# Fitting a minibinder to a TfoX/Sxy family protein

The binder covers a surface of strands and neighbouring loops, where methionines and phenylalanines lie among positively charged side chains. This surface belongs to a TfoX/Sxy family protein from Chitinophagaceae.

Target sequence: MAFDEKMADRVRELIAPASANVEEKKIFGGLCFMVDDKMCVGVKADHIMLRIDPALTEGALEEEGCKPMVHGGKTMPGFVFVDNSALRTKKQLEHWVERALAYNKLASPSKKKTAAAPKKKAAAKKK

Starting binder, a helical design of 87 residues: SEKEEFIRDLENFIREVSPISPLITAVSSAALSSLKRGDDKRAADIVLDAAENSGAFYEALKELPREDADAYFAFGMLSSGMRYIRQ

Co-folded model of the target and the binder:
Amino acid sequence: MAFDEKMADRVRELIAPASANVEEKKIFGGLCFMVDDKMCVGVKADHIMLRIDPALTEGALEEEGCKPMVHGGKTMPGFVFVDNSALRTKKQLEHWVERALAYNKLASPSKKKTAAAPKKKAAAKKK
Amino acid sequence: SEKEEFIRDLENFIREVSPISPLITAVSSAALSSLKRGDDKRAADIVLDAAENSGAFYEALKELPREDADAYFAFGMLSSGMRYIRQ
Repeated sequence: MAFDEKMADRVRELIAPASANVEEKKIFGGLCFMVDDKMCVGVKADHIMLRIDPALTEGALEEEGCKPMVHGGKTMPGFVFVDNSALRTKKQLEHWVERALAYNKLASPSKKKTAAAPKKKAAAKKK
Repeated sequence: SEKEEFIRDLENFIREVSPISPLITAVSSAALSSLKRGDDKRAADIVLDAAENSGAFYEALKELPREDADAYFAFGMLSSGMRYIRQ
């Protein structure tokens, strides 16, 4: 089954204003949002996967609909799955996506080959 | 098809992890081989059993570079897909 396209649209709207460097990659039946050349949020058919601050992982796993990566109680800090049923409202989705974006900015100084030249045309830009 | 796309994604994943981890590569390649033979449950068992029960595989996951957590994230997308296949 493919990923939930409505959820993907909702995530896209939240991520787009956060970075000028966003790419989307289809992978293993889902859609992964690459922010600043790193995987940030993955959208599947009935859940999303997020990379968050490792220090927040234990607290996050107590929230309804949030599950650890890897079964058996082994938690990889910084990676969580959240069921779509816990993402029905805009506030619920913002809660998770904003945490993923915040961590992406803090823990991700890596750049692939995008030491790109600055934009030359800024004169006709709107805010 | 869904399965053909999954197979292609697994081939790409193997290509991405091969310079990083021989063990993750070997496990993923075995799962790929099973998928190509139509033994989808075995493919899922290979991945999930390694992830859950192999200390060496757990150590290989920990060795993934922190600044290249993409391989680990991609593995999460893979294992989520394998759970779906196994059920």

All structures and outcomes here are computed, with no experiment behind them. Each variant is made from the running best and compared with it. Residues belong to the binder unless marked as the target's.

## The flanking helices

Are E16D in helix 1, Y58E and E67N in helix 4, and A74S in helix 5 together harmful or helpful to the complex?

Prediction: neither, so the starting design stays. Position 58 trades packing against target K74 for a salt bridge with it, while S74 loosens the contact with target M39. Gains and losses may cancel.

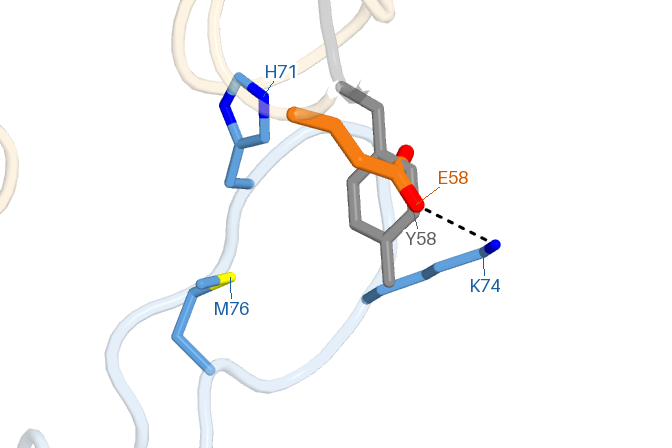
Y58E beside target H71, K74 and M76, with the old side chain gray, the new one orange and target residues blue. Each close-up shows one of several predicted models, with close polar atoms joined by dashes; the discussion ignores those that don't recur across predictions.

Does D9Y, in helix 1, raise, lower or preserve predicted binding?

Prediction: it lowers it greatly and is dropped. D9 lies against target I27 and F28 and hydrogen-bonds to the latter's backbone. With tyrosine, the binder cannot be placed reliably, which suggests that this edge suits a short hydrogen-bonding side chain.

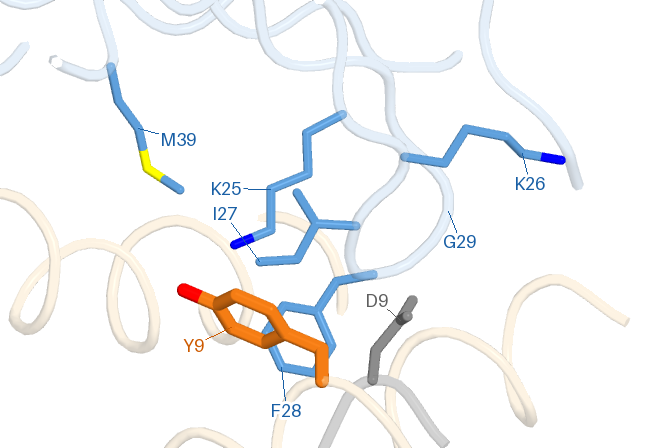
D9Y laid onto the earlier pose, near target I27, F28 and G29.

## Helix 5 and its approach

Is G76L, in helix 5, enhancing, neutral or detrimental for modelled affinity?

Prediction: strongly enhancing, and it becomes the running best. Where glycine offers little contact, leucine nestles against target M49, M69 and F79. The binder also shifts, bringing Y58, L61 and Y72 onto target H71. Both hydrophobic filling and repositioning may contribute in this setting.

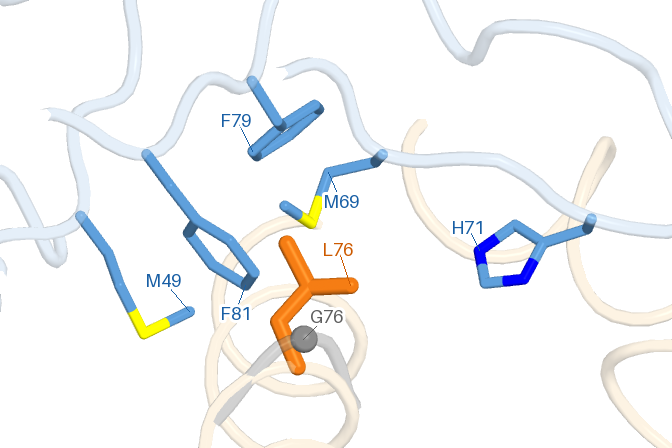
G76L among target M49, M69, H71, F79 and F81.

Gain, loss or no change from E2L and F6V in helix 1, R66A in helix 4, and L76G?

Prediction: a large loss, and none is kept. L2 reaches target M1, V6 still meets target F28, and position 66 remains unengaged. Leucine's packing at 76 disappears, as does the hydrogen bond from Y72 to target H71. These losses are plausible causes, though no mutation is isolated.

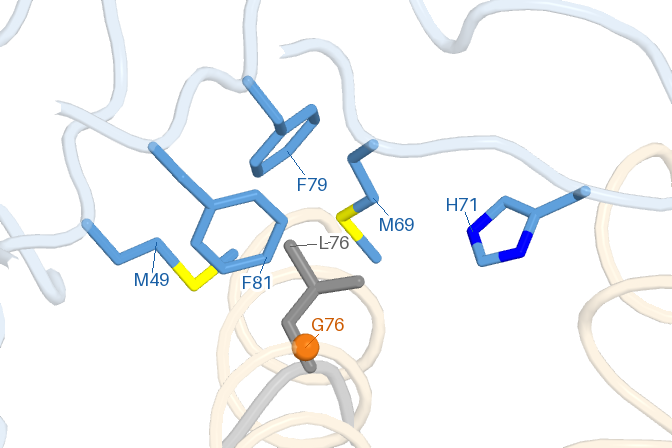
L76G beside target M49, M69 and F79.

Is D68E, in the loop before helix 5, tolerated without loss of predicted affinity?

Prediction: no, much is lost, so D68 stays. Neither acid holds a steady contact, and the variant even adds a salt bridge from D70 to target R51. The contacts do not explain this result.

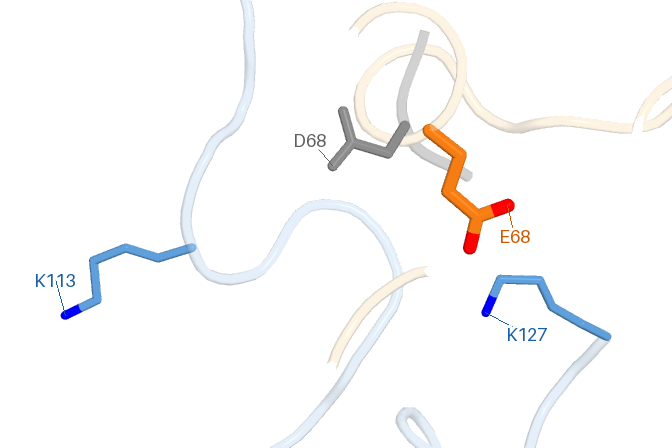
D68E with target K113 and K127.

How do Y72F, L76V, M77Q and S80V, all in helix 5, affect the computed favourability of binding?

Prediction: it falls sharply, and the set is discarded. No dependable binding arrangement emerges. Phenylalanine lacks the hydroxyl of Y72, which bonds to target H71, and glutamine puts a polar group where M77 meets target I27, F28 and M49. Either could matter, as could the valines.

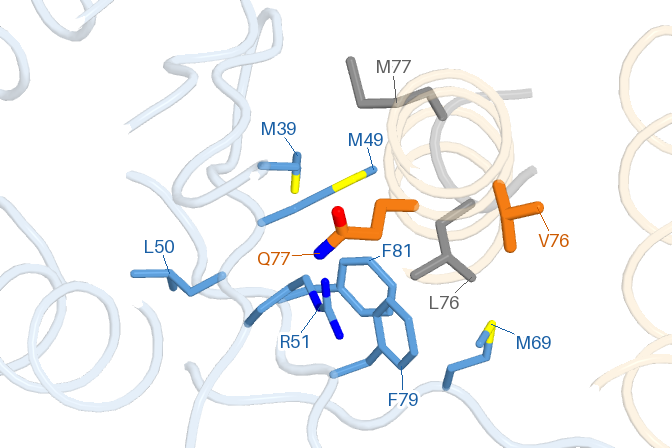
M77Q and L76V near target M49, M69, F79 and F81.

Are D70Y, F75Q, L76Y and M77W, along the same helix, harmful or helpful?

Prediction: very harmful, so the running best stands. The new rings all find target surface, but the binder moves. Hydrogen bonds from D70 to the target M39 backbone and from Y72 to target H71 vanish, and F73 leaves target C32 and V41. The added bulk may keep the helix from seating.

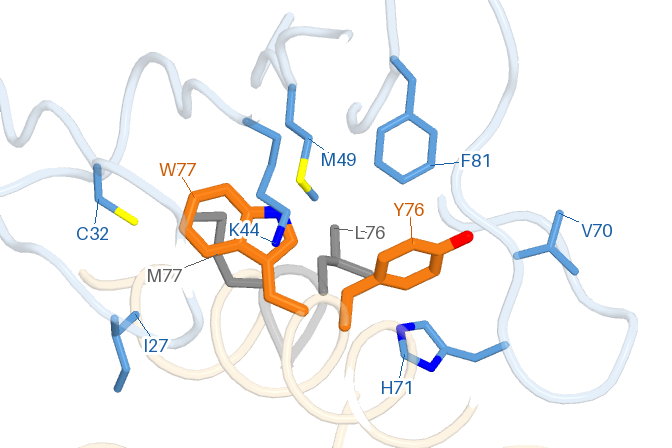
M77W and L76Y among target I27, C32, K44, M49 and F81.

Do D70M, Y72L, F73Y and L78W, again in helix 5, raise, lower or preserve expected binding?

Prediction: they lower it greatly and are dropped. In the running best, F73 sits deep among target residues including C32, M39, V41, M49 and F79. Here the binder is displaced, and positions 70, 72 and 73 lose all steady contact. A hydroxyl may fit that largely nonpolar pocket poorly, but the other mutations could equally be responsible.

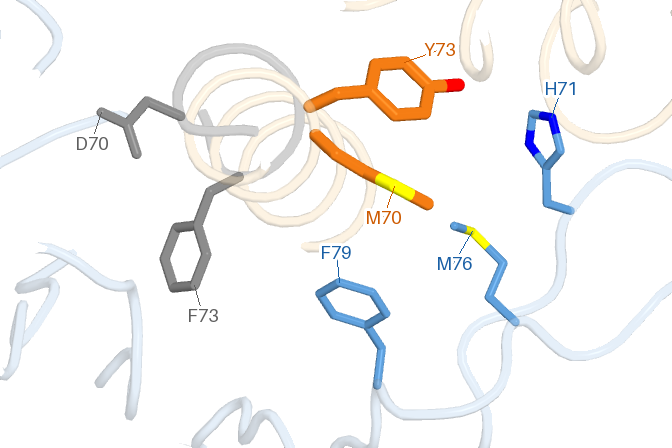
F73Y and D70M, with the old binder laid onto the new pose, near target H71, M76 and F79.

## The target's loops and the rim

Is P65V, in helix 4, enhancing, neutral or detrimental for modelled affinity?

Prediction: enhancing, and it joins G76L in the running best. Proline only grazes target F79, whereas valine rests on target M76 and F79. Y58 and K62 also settle against target M76, and Y58 bonds to the target T75 backbone. Helix 4 appears to fit this loop more closely.

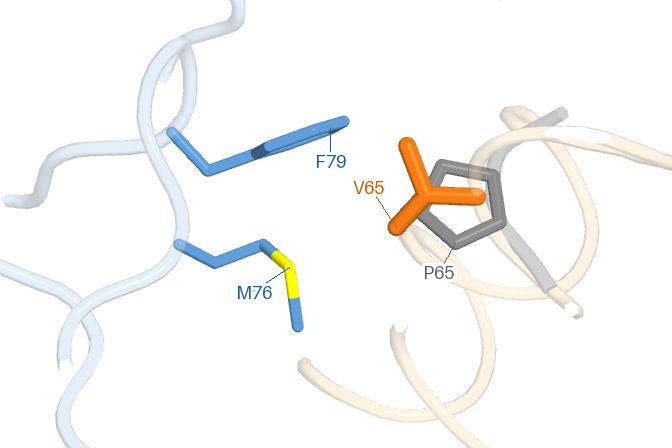
P65V beside target M76 and F79.

Gain, loss or no change from A51S in helix 3?

Prediction: essentially no change, so A51 stays. Its backbone already hydrogen-bonds to target H71, and serine adds a side-chain bond. That bond may merely replace one with water.

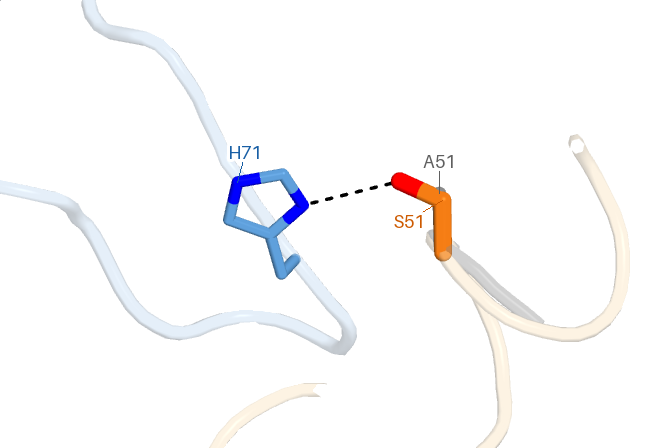
A51S beside target H71.

Is G81W, in helix 5, tolerated without loss of predicted affinity?

Prediction: no, affinity falls, and G81 stays. Tryptophan leans on target F28, but F73 loses contact with target C40 and R51, and M77 with target G30. Bulk at the rim seems to disturb the centre.

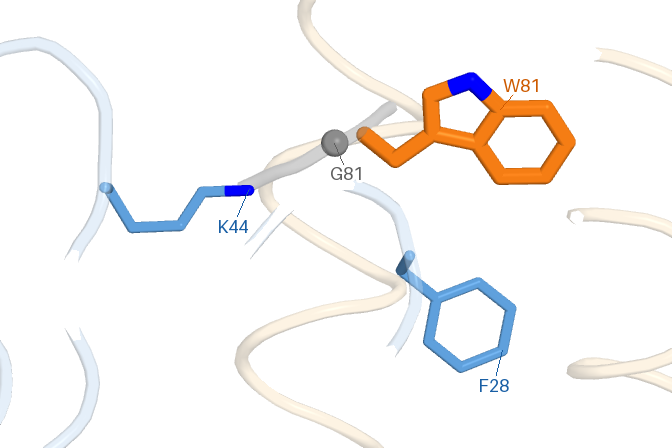
G81W near target F28 and K44.

How do D45S in helix 3, V65A in helix 4, and A74S and Y84E in helix 5 affect the computed favourability of binding?

Prediction: it is about the same, and none is kept. E84 gains a salt bridge to target K44, while A65 gives up most of valine's packing, perhaps an even trade. Contacts at 45 and 74 are unchanged.

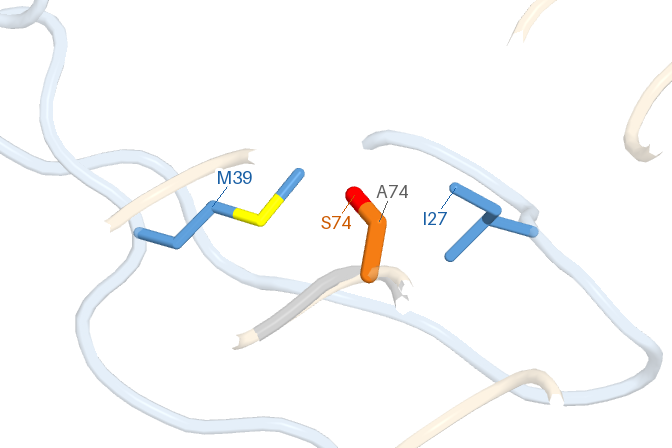
A74S beside target I27 and M39.

Is K36R, in helix 2, harmful or helpful?

Prediction: roughly neutral, so K36 stays. The charge is conserved, and neither side chain steadily engages the target.

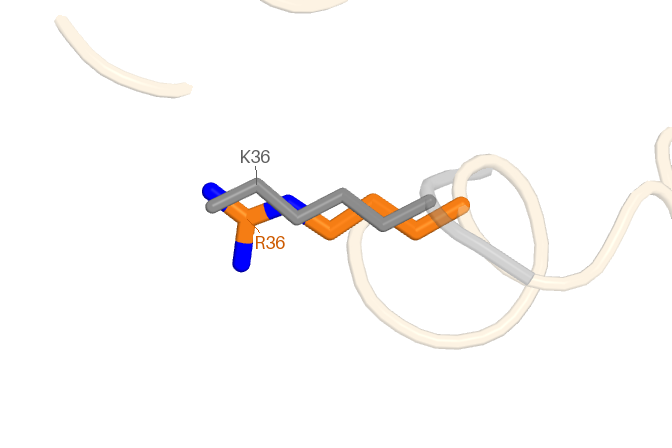
K36R, with no target residue close enough to draw.

## The strand face and its neighbours

Do A69P, A74Q, L76G and Y84E, all in helix 5, raise, lower or preserve expected binding?

Prediction: they raise it, and all four enter the running best. P69 presses against target R51 and Q74 against target I27 and M39, where the alanines only brush the surface. E84 makes just a glancing contact. Leucine's packing goes, but Y72 now reaches target M69 and keeps its bond to target H71. That may explain why glycine is tolerated this time, though no single mutation can take credit.

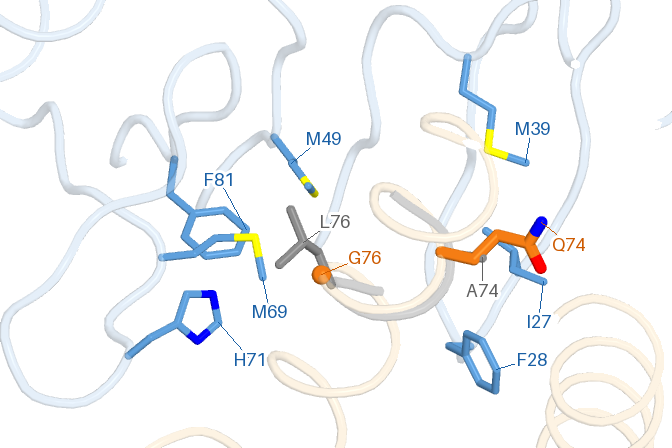
L76G and A74Q among target I27, M39, M49 and M69.

Are S28L in helix 2, E52D in helix 3, and Q74S and S79Y in helix 5 enhancing, neutral or detrimental for modelled affinity?

Prediction: about neutral, and the set is left behind. Position 52 swaps a backbone bond with target G72 for packing against target H71. S74 loosens its hold on target I27 and M39, Y79 settles on target M69, and L28 stays clear. These exchanges may balance.

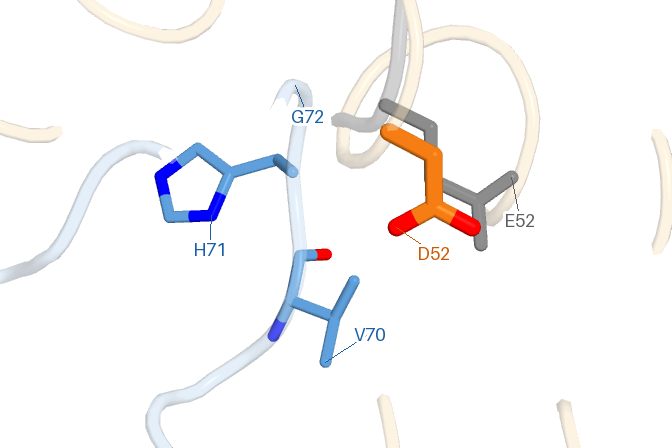
E52D beside target V70, H71 and G72.

Gain, loss or no change from K62E in helix 4?

Prediction: no appreciable change, so K62 stays. Both side chains lie against target M76, suggesting that this contact uses their carbon stems rather than their charge.

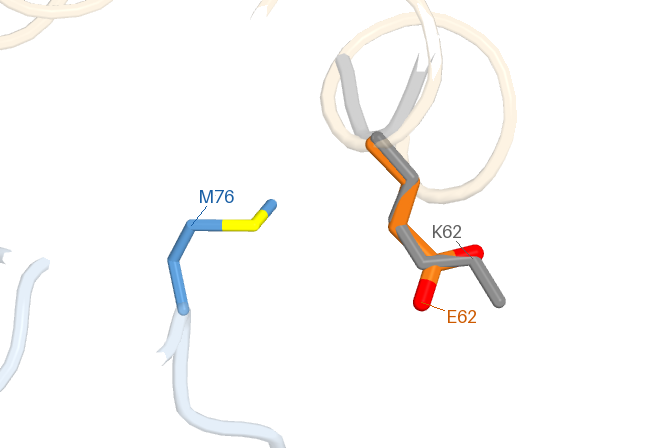
K62E beside target M76.

## What this surface wants

The best design overall carries P65V, A69P, A74Q and Y84E, with position 76 back at glycine. It is predicted to be far better than the start, and its interface is modelled with confidence.

Final sequence: SEKEEFIRDLENFIREVSPISPLITAVSSAALSSLKRGDDKRAADIVLDAAENSGAFYEALKELVREDPDAYFQFGMLSSGMREIRQ

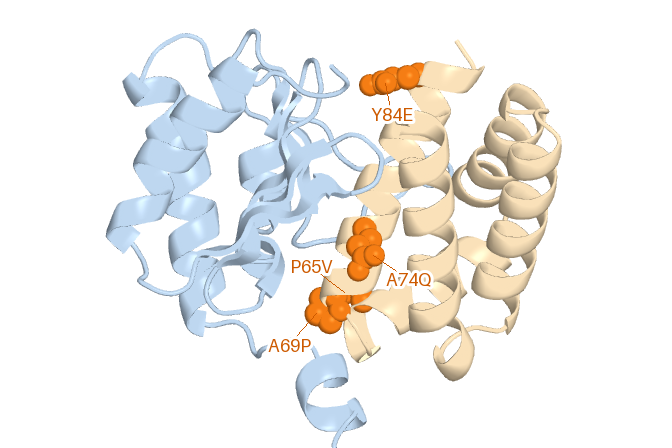
The final complex, with the target pale blue, the binder pale orange and side chains that differ from the start as orange spheres.

The predictions favor a helix 5 that lays hydrophobic F73 and M77 on the target's strands, flanked by hydrogen bonds from D70 to the target M39 backbone and from Y72 to target H71. These positions change only in groups, so their individual needs are inferred. At one edge, the predictions favor short, polar D9 by target F28. At the other, they favor nonpolar V65 against target M76 and F79.

Leucine at 76 helps greatly in the starting design, yet glycine serves alongside V65, P69, Q74 and E84. The extra polar contacts tried at the rim bring no evident benefit. The predictions argue against tyrosine at 9, glutamate at 68, tryptophan at 81, and replacing several central residues of helix 5 at once with bulkier or more polar ones.